# An antibody Fv against the helical face of a bacteriophage protein

The binder covered a long, mostly helical surface of a bacteriophage protein from Yersiniaceae. That surface ran from a small hydrophobic patch, through a middle rich in acids and arginines, to a histidine-bearing helix near the C-terminus.

Target: MRELKPNEQINRLSGAVKDMDCLSRQALSEIVAITDLLLHWMESPECYHHIDKVADALTLISYRAQETIDNVGREAESVGCEYVDHDRERRHAAAHQYKTGRGEHA

Starting design: VH: QVQLVQSEAEVKKPGSSVKVSCKASGGSFRHYEISWVRQAPGQGLEWMGGIFALAGKANYAQKFQGRVTITADKSTSTAYMELSSLRSEDTAVYYCARRSFHYYDDYERAFEYWGQGTLVTVSS VL: DIQMTQSPSSLSASVGDRVTITCRASQSVGYYLNWYQQKPGKAPKLLIYAAYDLYSGVPSRFSGSGSGTDFTLTISSLQPEDFATYYCQQERYGTSTFGQGTKVEIK

The two are predicted to dock like this:
């Protein structure tokens, strides 16, 4: 409703930047630790008796990464600073235009 | 082929709780999210929350925080949704649906597979 | 919370008509928008994902367009089996919000 004063805007932006730094560092540290342990375990023949556990660990890494992408994105959006990958959006739209222009019926 | 089979319809009194189950077969359970979506009679779809079974981590729509608990049992490939402090406006069909947890999978994070729905009727 | 508003809430149309349904998000959802079809007594079925892409087995008369906040589902030539309720759904950032639905009825 009321427009924010410049120092109020700076405080909101600073808070969001700190939250995104915290979220990113926590997740990346966890991923580094897990991938390091997996890589060390993969140097052992024993690891290859447990490929389902390796797959689970990789899935958890992927989940943690996606969760962090979502949380960081929400923080940036809350202060009007969300990143939009315009190149990916343009590629997505171009693929659609190609399908529509050819009358694709797949 | 992935199939989601839900528990049978229930009739409940106001103030009680309901727990609906959703058993997955024909595909990986532990590597996907199972979400819960409800639909009151003559109304639209309303997302309640979901769970990533491998991590045992659930997230919830803000409207349902504190009243809904979503859990999963990896050994039986079954997700559960429990809604407490039932009111008459909670009368609805409750669906489970499966999606990927990230955008790089098939169909990204859209709900590709749905259960048949479980009618929960709350009447005094 | 991202609000999804569909227009119209209902419409009547004849077989062969071109039908257009719109969906507006309260803030940008990029291309993370899906469309579903639901017939009475049945679970919803996925039609369109990622704003544009047809789900496997969906007839080519269905198409999606738009990005950001404004999206459109088009049925180029309405068929008898297309009389149903249609929902848009945003999925950006892992949570989900559905539009209120658009009922397509036979004229």
């Amino acid at each position: 409703m009321r427009e924010l004063k410049p120092n109020e805007q700076i405080n909101r932006l600073s808070g969001a930047v700190k939250d995104m730094d915290c979220l990113s560092r926590q997740a990346l540290s966890e991923i580094v630790a897990i991938t390091d342990l997996l890589l060390h375990w993969m140097e052992s023949p024993e690891c290859y008796h447990h490929i389902d556990k390796v797959a689970d660990a990789l899935t958890l890494i992927s989940y943690r990464a996606q969760e962090t992408i979502d949380n960081v994105g929400r923080e940036a959006e809350s202060v009007g600073c969300e990143y939009v990958d315009h190149d990916r959006e343009r590629r997505h739209a171009a693929a659609h235009q190609y399908k529509t222009g050819r009358g694709e019926h797949a | 082929q992935v199939q989601l089979v839900q528990s049978e319809a229930e009739v409940k009194k106001p103030g009680s709780s309901v727990k609906v189950s959703c058993k997955a077969s024909g595909g990986s359970f532990r590597h996907y999210e199972i979400s819960w979506v409800r639909q009151a009679p003559g109304q639209g779809l309303e997302w309640m929350g979901g769970i990533f079974a491998l991590a045992g981590k659930a997230n919830y729509a803000q409207k349902f925080q504190g009243r809904v608990t979503i859990t999963a049992d990896k050994s039986t490939s079954t997700a559960y949704m429990e809604l407490s402090s039932l009111r008459s406006e909670d009368t609805a069909v409750y669906y489970c649906a499966r999606r990927s947890f990230h955008y790089y999978d098939d169909y990204e994070r859209a709900f590709e597979y749905w259960g048949q729905g479980t009618l929960v009727t709350v009447s005094s | 919370d991202i609000q999804m508003t569909q227009s119209p809430s209902s419409l009547s149309a004849s077989v062969g008509d071109r039908v257009t349904i719109t969906c507006r998000a309260s803030q940008s959802v990029g291309y993370y928008l899906n469309w579903y079809q639901q017939k009475p007594g049945k679970a919803p079925k996925l039609l369109i994902y990622a704003a544009y892409d047809l789900y496997s087995g969906v007839p080519s008369r269905f198409s999606g367009s738009g990005s950001g906040t404004d999206f459109t589902l088009t049925i180029s030539s309405l068929q008898p089996e297309d009389f149903a309720t249609y929902y848009c759904q945003q999925e950006r950032y892992g949570t989900s919000t559905f539009g209120q639905g658009t009922k397509v009825e036979i004229k």

All structures and binding outcomes here were predicted by computation, and none was measured in an assay. Numbering is sequential along each chain and follows no antibody scheme, and residues without a chain label belong to the target.

## The hydrophobic patch and the charged surface beyond

Round 1 combined heavy-chain F to Y at position 52, L to M at 54 and F to L at 101 with light-chain Y to R at 31. The old heavy-chain residues together covered D56, T59, L60, S62 and Y63, while the light-chain tyrosine lay against E89 and H92 and hydrogen-bonded to R88. The variant was expected to be a far weaker binder than the start. It could not be docked reliably, and the loss could not be assigned to any one mutation.

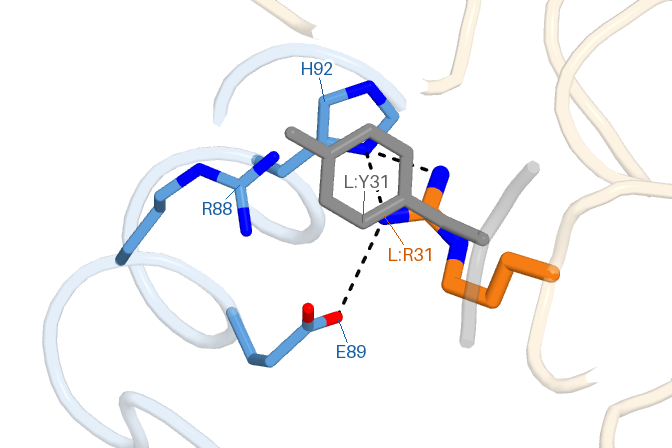
Light-chain Y to R at position 31 beside R88, E89 and H92, with the old side chain gray, the new one orange and target residues blue. In every panel, a dashed line is a polar contact in that particular model; the text goes by what most predictions agree on, which may be fewer bonds.

Round 2, again from the start, made heavy-chain K to R at position 57 and Y to N at 103, with light-chain Y to I at 31 and Y to D at 93. The old residues touched, respectively, Y63 and E67; Q66; R88, E89 and H92; and D70, G73, R74 and E77. The set was predicted to be neutral and was not kept. Heavy-chain R57 still paired with E67, heavy-chain N103 made a backbone hydrogen bond to Q66, and light-chain I31 touched only H92. Light-chain D93 traded packing for a salt bridge to R74, so gains and losses may have cancelled.

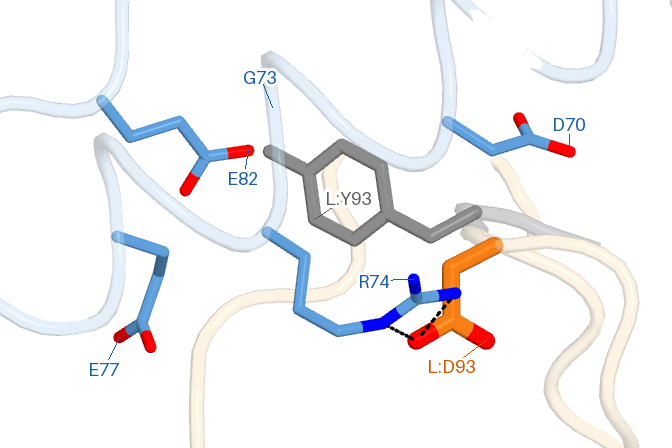
Light-chain Y to D at position 93, with D70, G73, R74, E77 and E82.

## The histidine-bearing helix and the heavy-chain loops

Round 3 changed light-chain Y to L at position 52, where the ring had rested on H92, A93 and H96. The mutation was computed to be favorable, giving a new best design so far. Leucine packed against H96 and made a backbone hydrogen bond to it. Elsewhere, heavy-chain D105 paired with R88 and heavy-chain D106 reached Q66, while light-chain Y31 lost its bond to R88. The smaller side chain probably let the loops settle differently against the target.

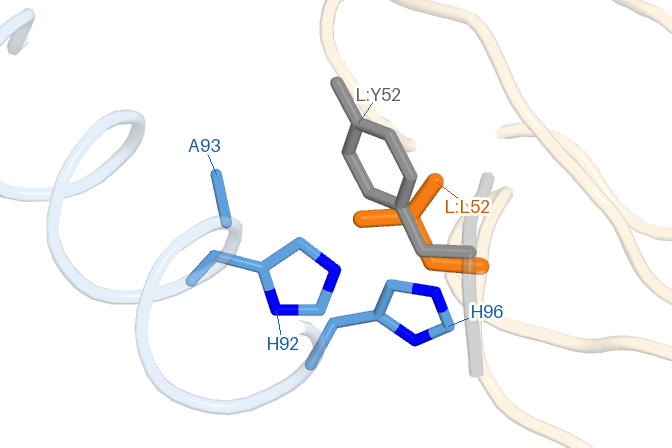
Light-chain Y to L at position 52, with H92, A93 and H96.

Round 4 paired heavy-chain K to R at position 57 with heavy-chain Y to Q at 107. The lysine had formed a salt bridge with E67, and the tyrosine had lain against R88 and H92. By the model, this variant was less likely to bind, and it was dropped. Arginine kept the bridge but approached the like-charged R64, glutamine made no lasting contact, and heavy-chain D105 and D106 lost their partners. Repulsion or lost aromatic packing could each have contributed.

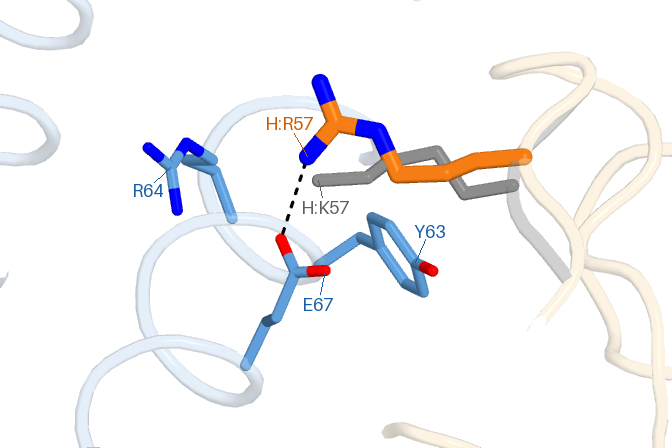
Heavy-chain K to R at position 57, with Y63, R64 and E67.

Round 5 tested light-chain Y to R at position 31 alone, replacing the ring against E89 and H92. It was predicted to be strongly deleterious, and no convincing complex emerged. Although E89 offered an opposite charge, arginine may have suffered from the nearby R88 and packed poorly against H92. This mutation could have been enough to explain round 1.

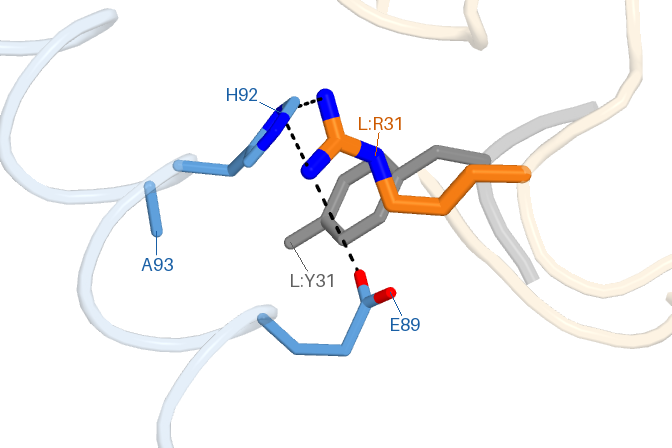
Light-chain Y to R at position 31, with E89, H92 and A93.

In round 6, heavy-chain D to Y at position 105 replaced a salt-bridge partner of R88. Predicted binding was essentially unchanged, and the aspartate stayed. Tyrosine found no stable contact and heavy-chain D106 left Q66, suggesting that these interactions were worth little, as is common for polar contacts competing with water.

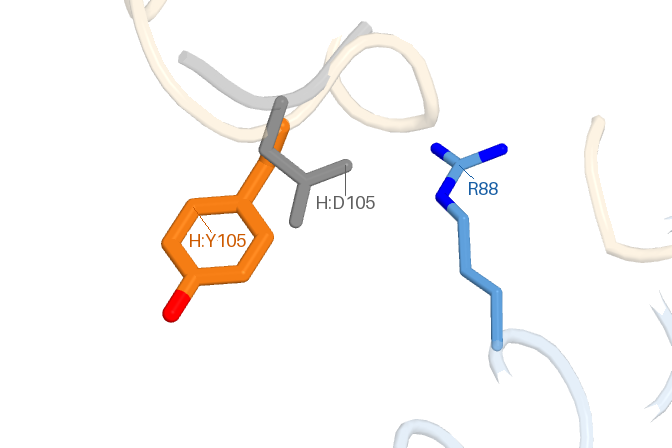
Heavy-chain D to Y at position 105, with R88.

Round 7 made heavy-chain Y to R at position 103, whose ring now lay against S62. This was computed to be neutral and was not adopted. Arginine did not engage the target, and heavy-chain D106 again lost Q66, so the ring seemed dispensable.

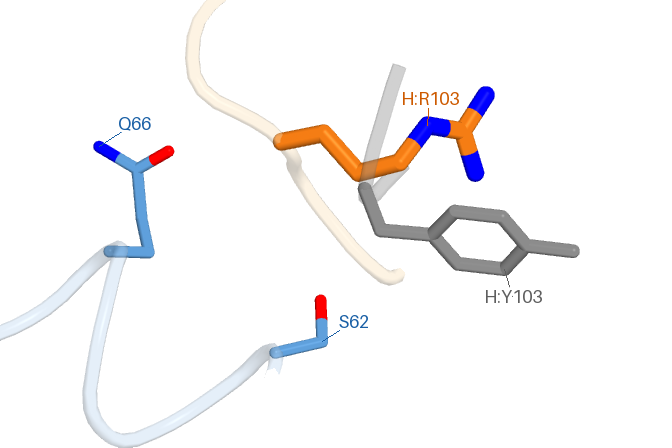
Heavy-chain Y to R at position 103, with S62 and Q66.

Round 8 combined heavy-chain Y to F at position 107 with light-chain Y to L at 31. Both tyrosines had touched H92, the first also R88 and the second E89. The result was expected to be a weaker binder and was set aside. Both replacements kept those partners, and light-chain L52 and D53 gained contacts, but light-chain Y32 lost its hydrogen bond to R88 and heavy-chain D106 lost Q66. One or both tyrosines may have helped position neighboring residues.

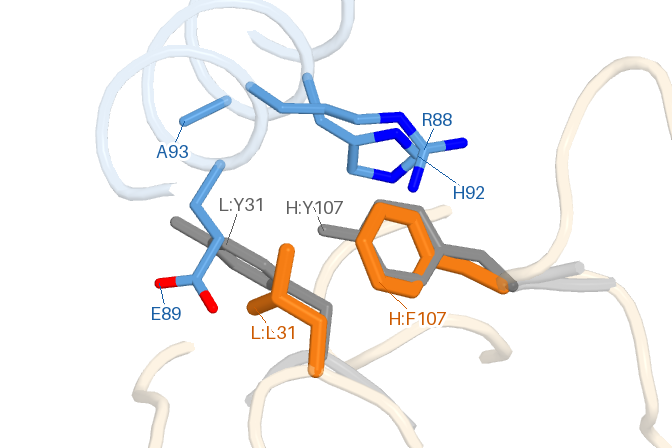
Light-chain Y to L at position 31 and heavy-chain Y to F at 107, with R88, E89, H92 and A93.

## The charged middle and CDR-L3

Round 9 introduced light-chain G to F at position 94, where glycine only grazed D70. The model made this variant far less likely to bind and gave it no dependable placement. There may have been no room for a ring, or the loop may have needed a backbone shape that glycine adopts most easily.

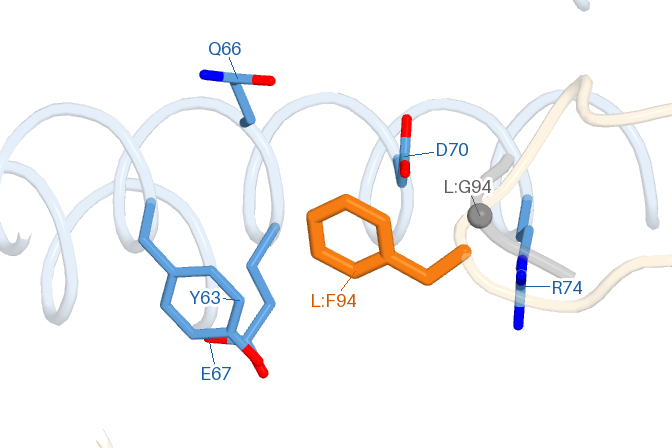
Light-chain G to F at position 94, with Y63, Q66, E67, D70 and R74.

Round 10 made heavy-chain L to I at position 54, with light-chain Y to K at 32, Y to D at 93 and G to D at 94. The leucine had covered D56, T59 and L60, and light-chain Y32 had bonded to R88. Light-chain Y93 had contacted D70, G73, R74, E77 and E82, with the glycine near D70. The combination was computed to be highly unfavorable, leaving no trustworthy complex to inspect. Acids near D70 and E77, lysine near R88 and loss of the glycine were all plausible causes.

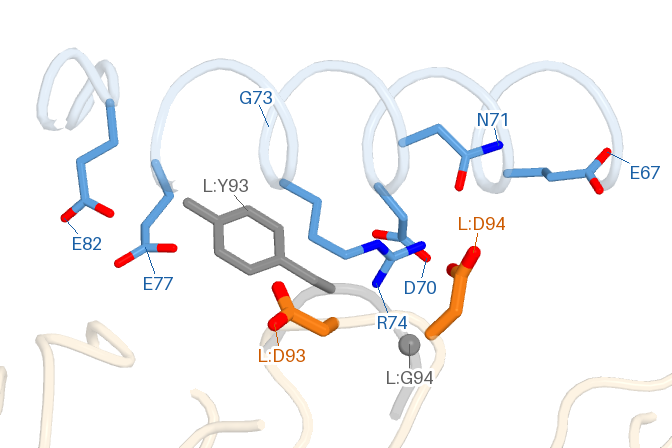
Light-chain Y to D at position 93 and G to D at 94, laid onto the earlier design's pose, with D70, R74, E77 and E82.

Round 11 combined heavy-chain F to I at position 52 and L to I at 54 with light-chain Y to F at 93 and G to Y at 94. The heavy-chain pair had covered the patch around T59, and the light-chain pair had faced the stretch from D70 to E82. A much weaker binder was predicted, again without a settled binding mode. Losing the glycine was a likely contributor, given round 9, so the other mutations could not be judged.

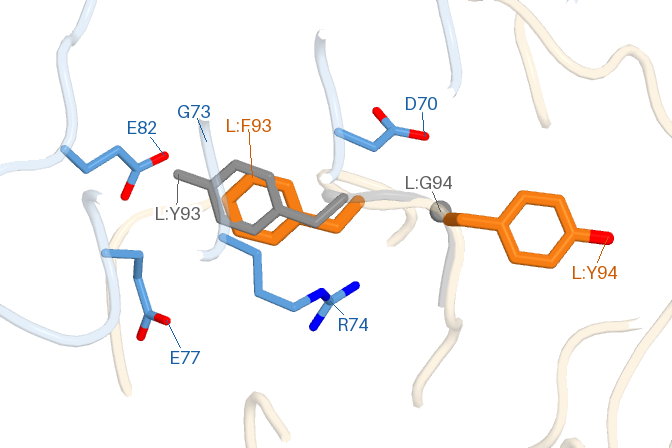
Light-chain Y to F at position 93 and G to Y at 94, with D70, G73, R74, E77 and E82.

## The rim and the residues behind it

Round 12 made heavy-chain R to K at position 30, with light-chain G to S at 30, L to F at 33 and T to R at 95. The old arginine had paired with D56, the glycine and threonine had brushed E89 and R74 respectively, and the leucine had no regular contact. The set was predicted to be beneficial and became the best design so far. Lysine kept the salt bridge, serine hydrogen-bonded to E89, phenylalanine stayed off the target, and light-chain R95 lay against R74 despite their like charges. The serine's bond was a possible explanation, but it was not tested alone.

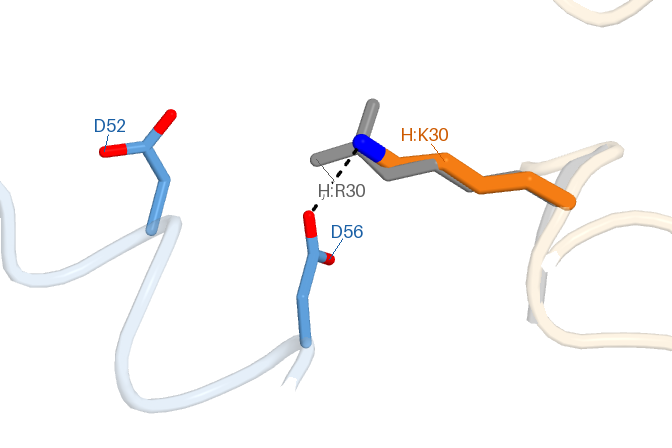
Heavy-chain R to K at position 30, with D52 and D56.

Round 13 changed heavy-chain S to N at position 28 and R to L at 99, neither of which had steadily touched the target. The variant was about as likely to bind, by the model, and was not kept. The replacements also made no lasting contact, and light-chain Y93 lost its bond to E82 at little apparent cost.

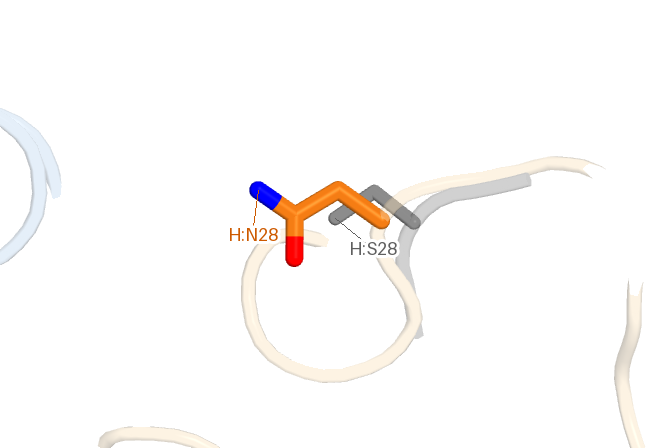
Heavy-chain S to N at position 28, with no target residue close enough to draw.

Round 14 combined heavy-chain K to P at position 57, Y to H at 103 and D to E at 105 with light-chain D to H at 53. The lysine had touched Y63 and paired with E67, the tyrosine now lacked a steady partner, and the aspartates had paired with R88 and K99 respectively. This was predicted to be severely deleterious, with no reliable docking. Since heavy-chain positions 103 and 105 had tolerated other mutations, suspicion fell on proline disrupting CDR-H2 or on losing the bridges to E67 and K99.

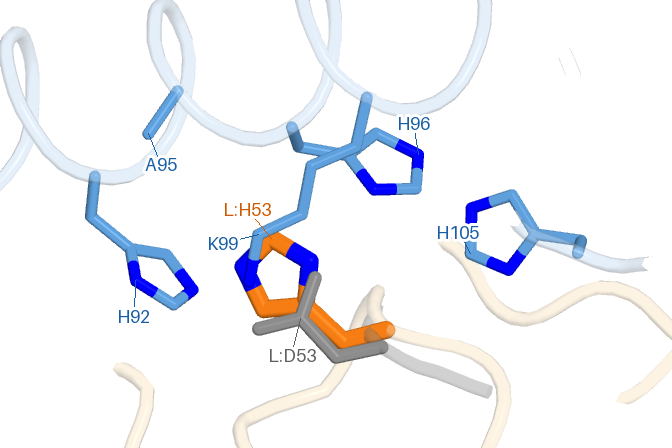
Light-chain D to H at position 53, with H92, H96 and K99.

Round 15 made light-chain R to S at position 95, removing the arginine against R74. The computed effect was neutral, so arginine remained. Serine only skimmed R74, heavy-chain D105 parted from R88, and light-chain R92 and Y93 lost their bonds to E82. The arginine therefore seemed unnecessary for holding the gain of round 12.

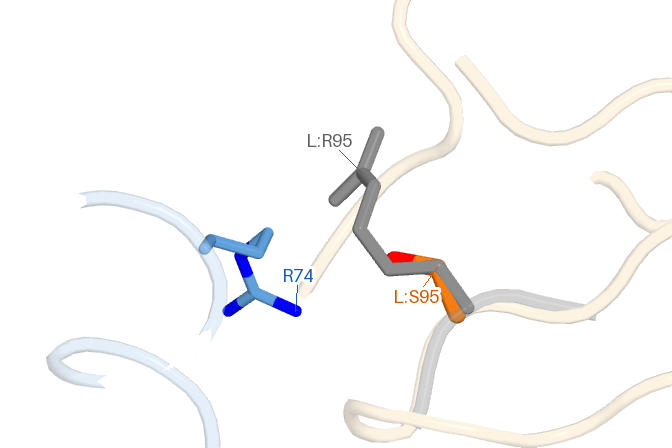
Light-chain R to S at position 95, with R74.

Round 16 paired heavy-chain A to Y at position 110 with light-chain E to F at 91, both sites without stable target contacts. The pair was computed to be favorable and was kept. Neither ring engaged the target, so contacts did not explain the gain, though firmer packing beneath the CDR3 loops was one possibility.

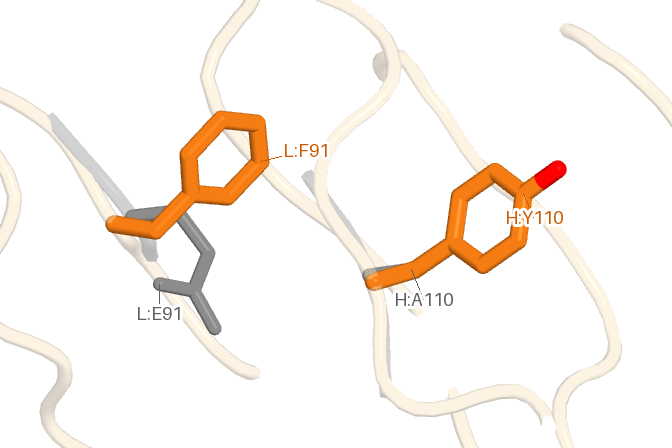
Heavy-chain A to Y at position 110 and light-chain E to F at 91, with no target residue close enough to draw.

## The whole interface

The best design overall carried the mutations of rounds 3, 12 and 16. It was expected to be a far stronger binder than the start, with moderate confidence in its modelled interface.

Final design: VH: QVQLVQSEAEVKKPGSSVKVSCKASGGSFKHYEISWVRQAPGQGLEWMGGIFALAGKANYAQKFQGRVTITADKSTSTAYMELSSLRSEDTAVYYCARRSFHYYDDYERYFEYWGQGTLVTVSS VL: DIQMTQSPSSLSASVGDRVTITCRASQSVSYYFNWYQQKPGKAPKLLIYAALDLYSGVPSRFSGSGSGTDFTLTISSLQPEDFATYYCQQFRYGRSTFGQGTKVEIK

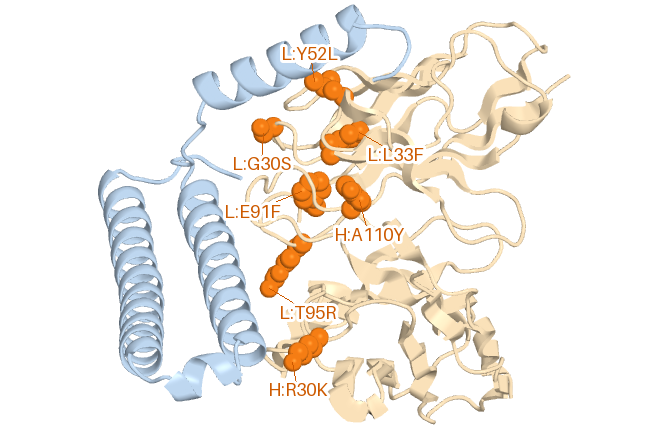
The final complex, with the target pale blue, the binder pale orange and side chains that differ from the start as orange spheres.

The predictions favored designs that kept hydrophobic heavy-chain F52 and L54 over T59, L60 and Y63, although neither was mutated alone. These designs also matched charges, with basic heavy-chain residues 30, 57 and 109 facing D56, E67 and D70, and light-chain D53 facing K99. Along the histidine-bearing helix, the model preferred leucine to tyrosine at light-chain 52, and its best design had tyrosines at light-chain 31 and 32 and heavy-chain 107. A small hydrogen-bond donor at light-chain 30 and aromatics at heavy-chain 110 and light-chain 91 were favored only within combinations, while heavy-chain 103 and 105 and light-chain 95 tolerated change. The predictions argued most clearly against arginine at light-chain 31 and against replacing the glycine at light-chain 94 with a bulky side chain.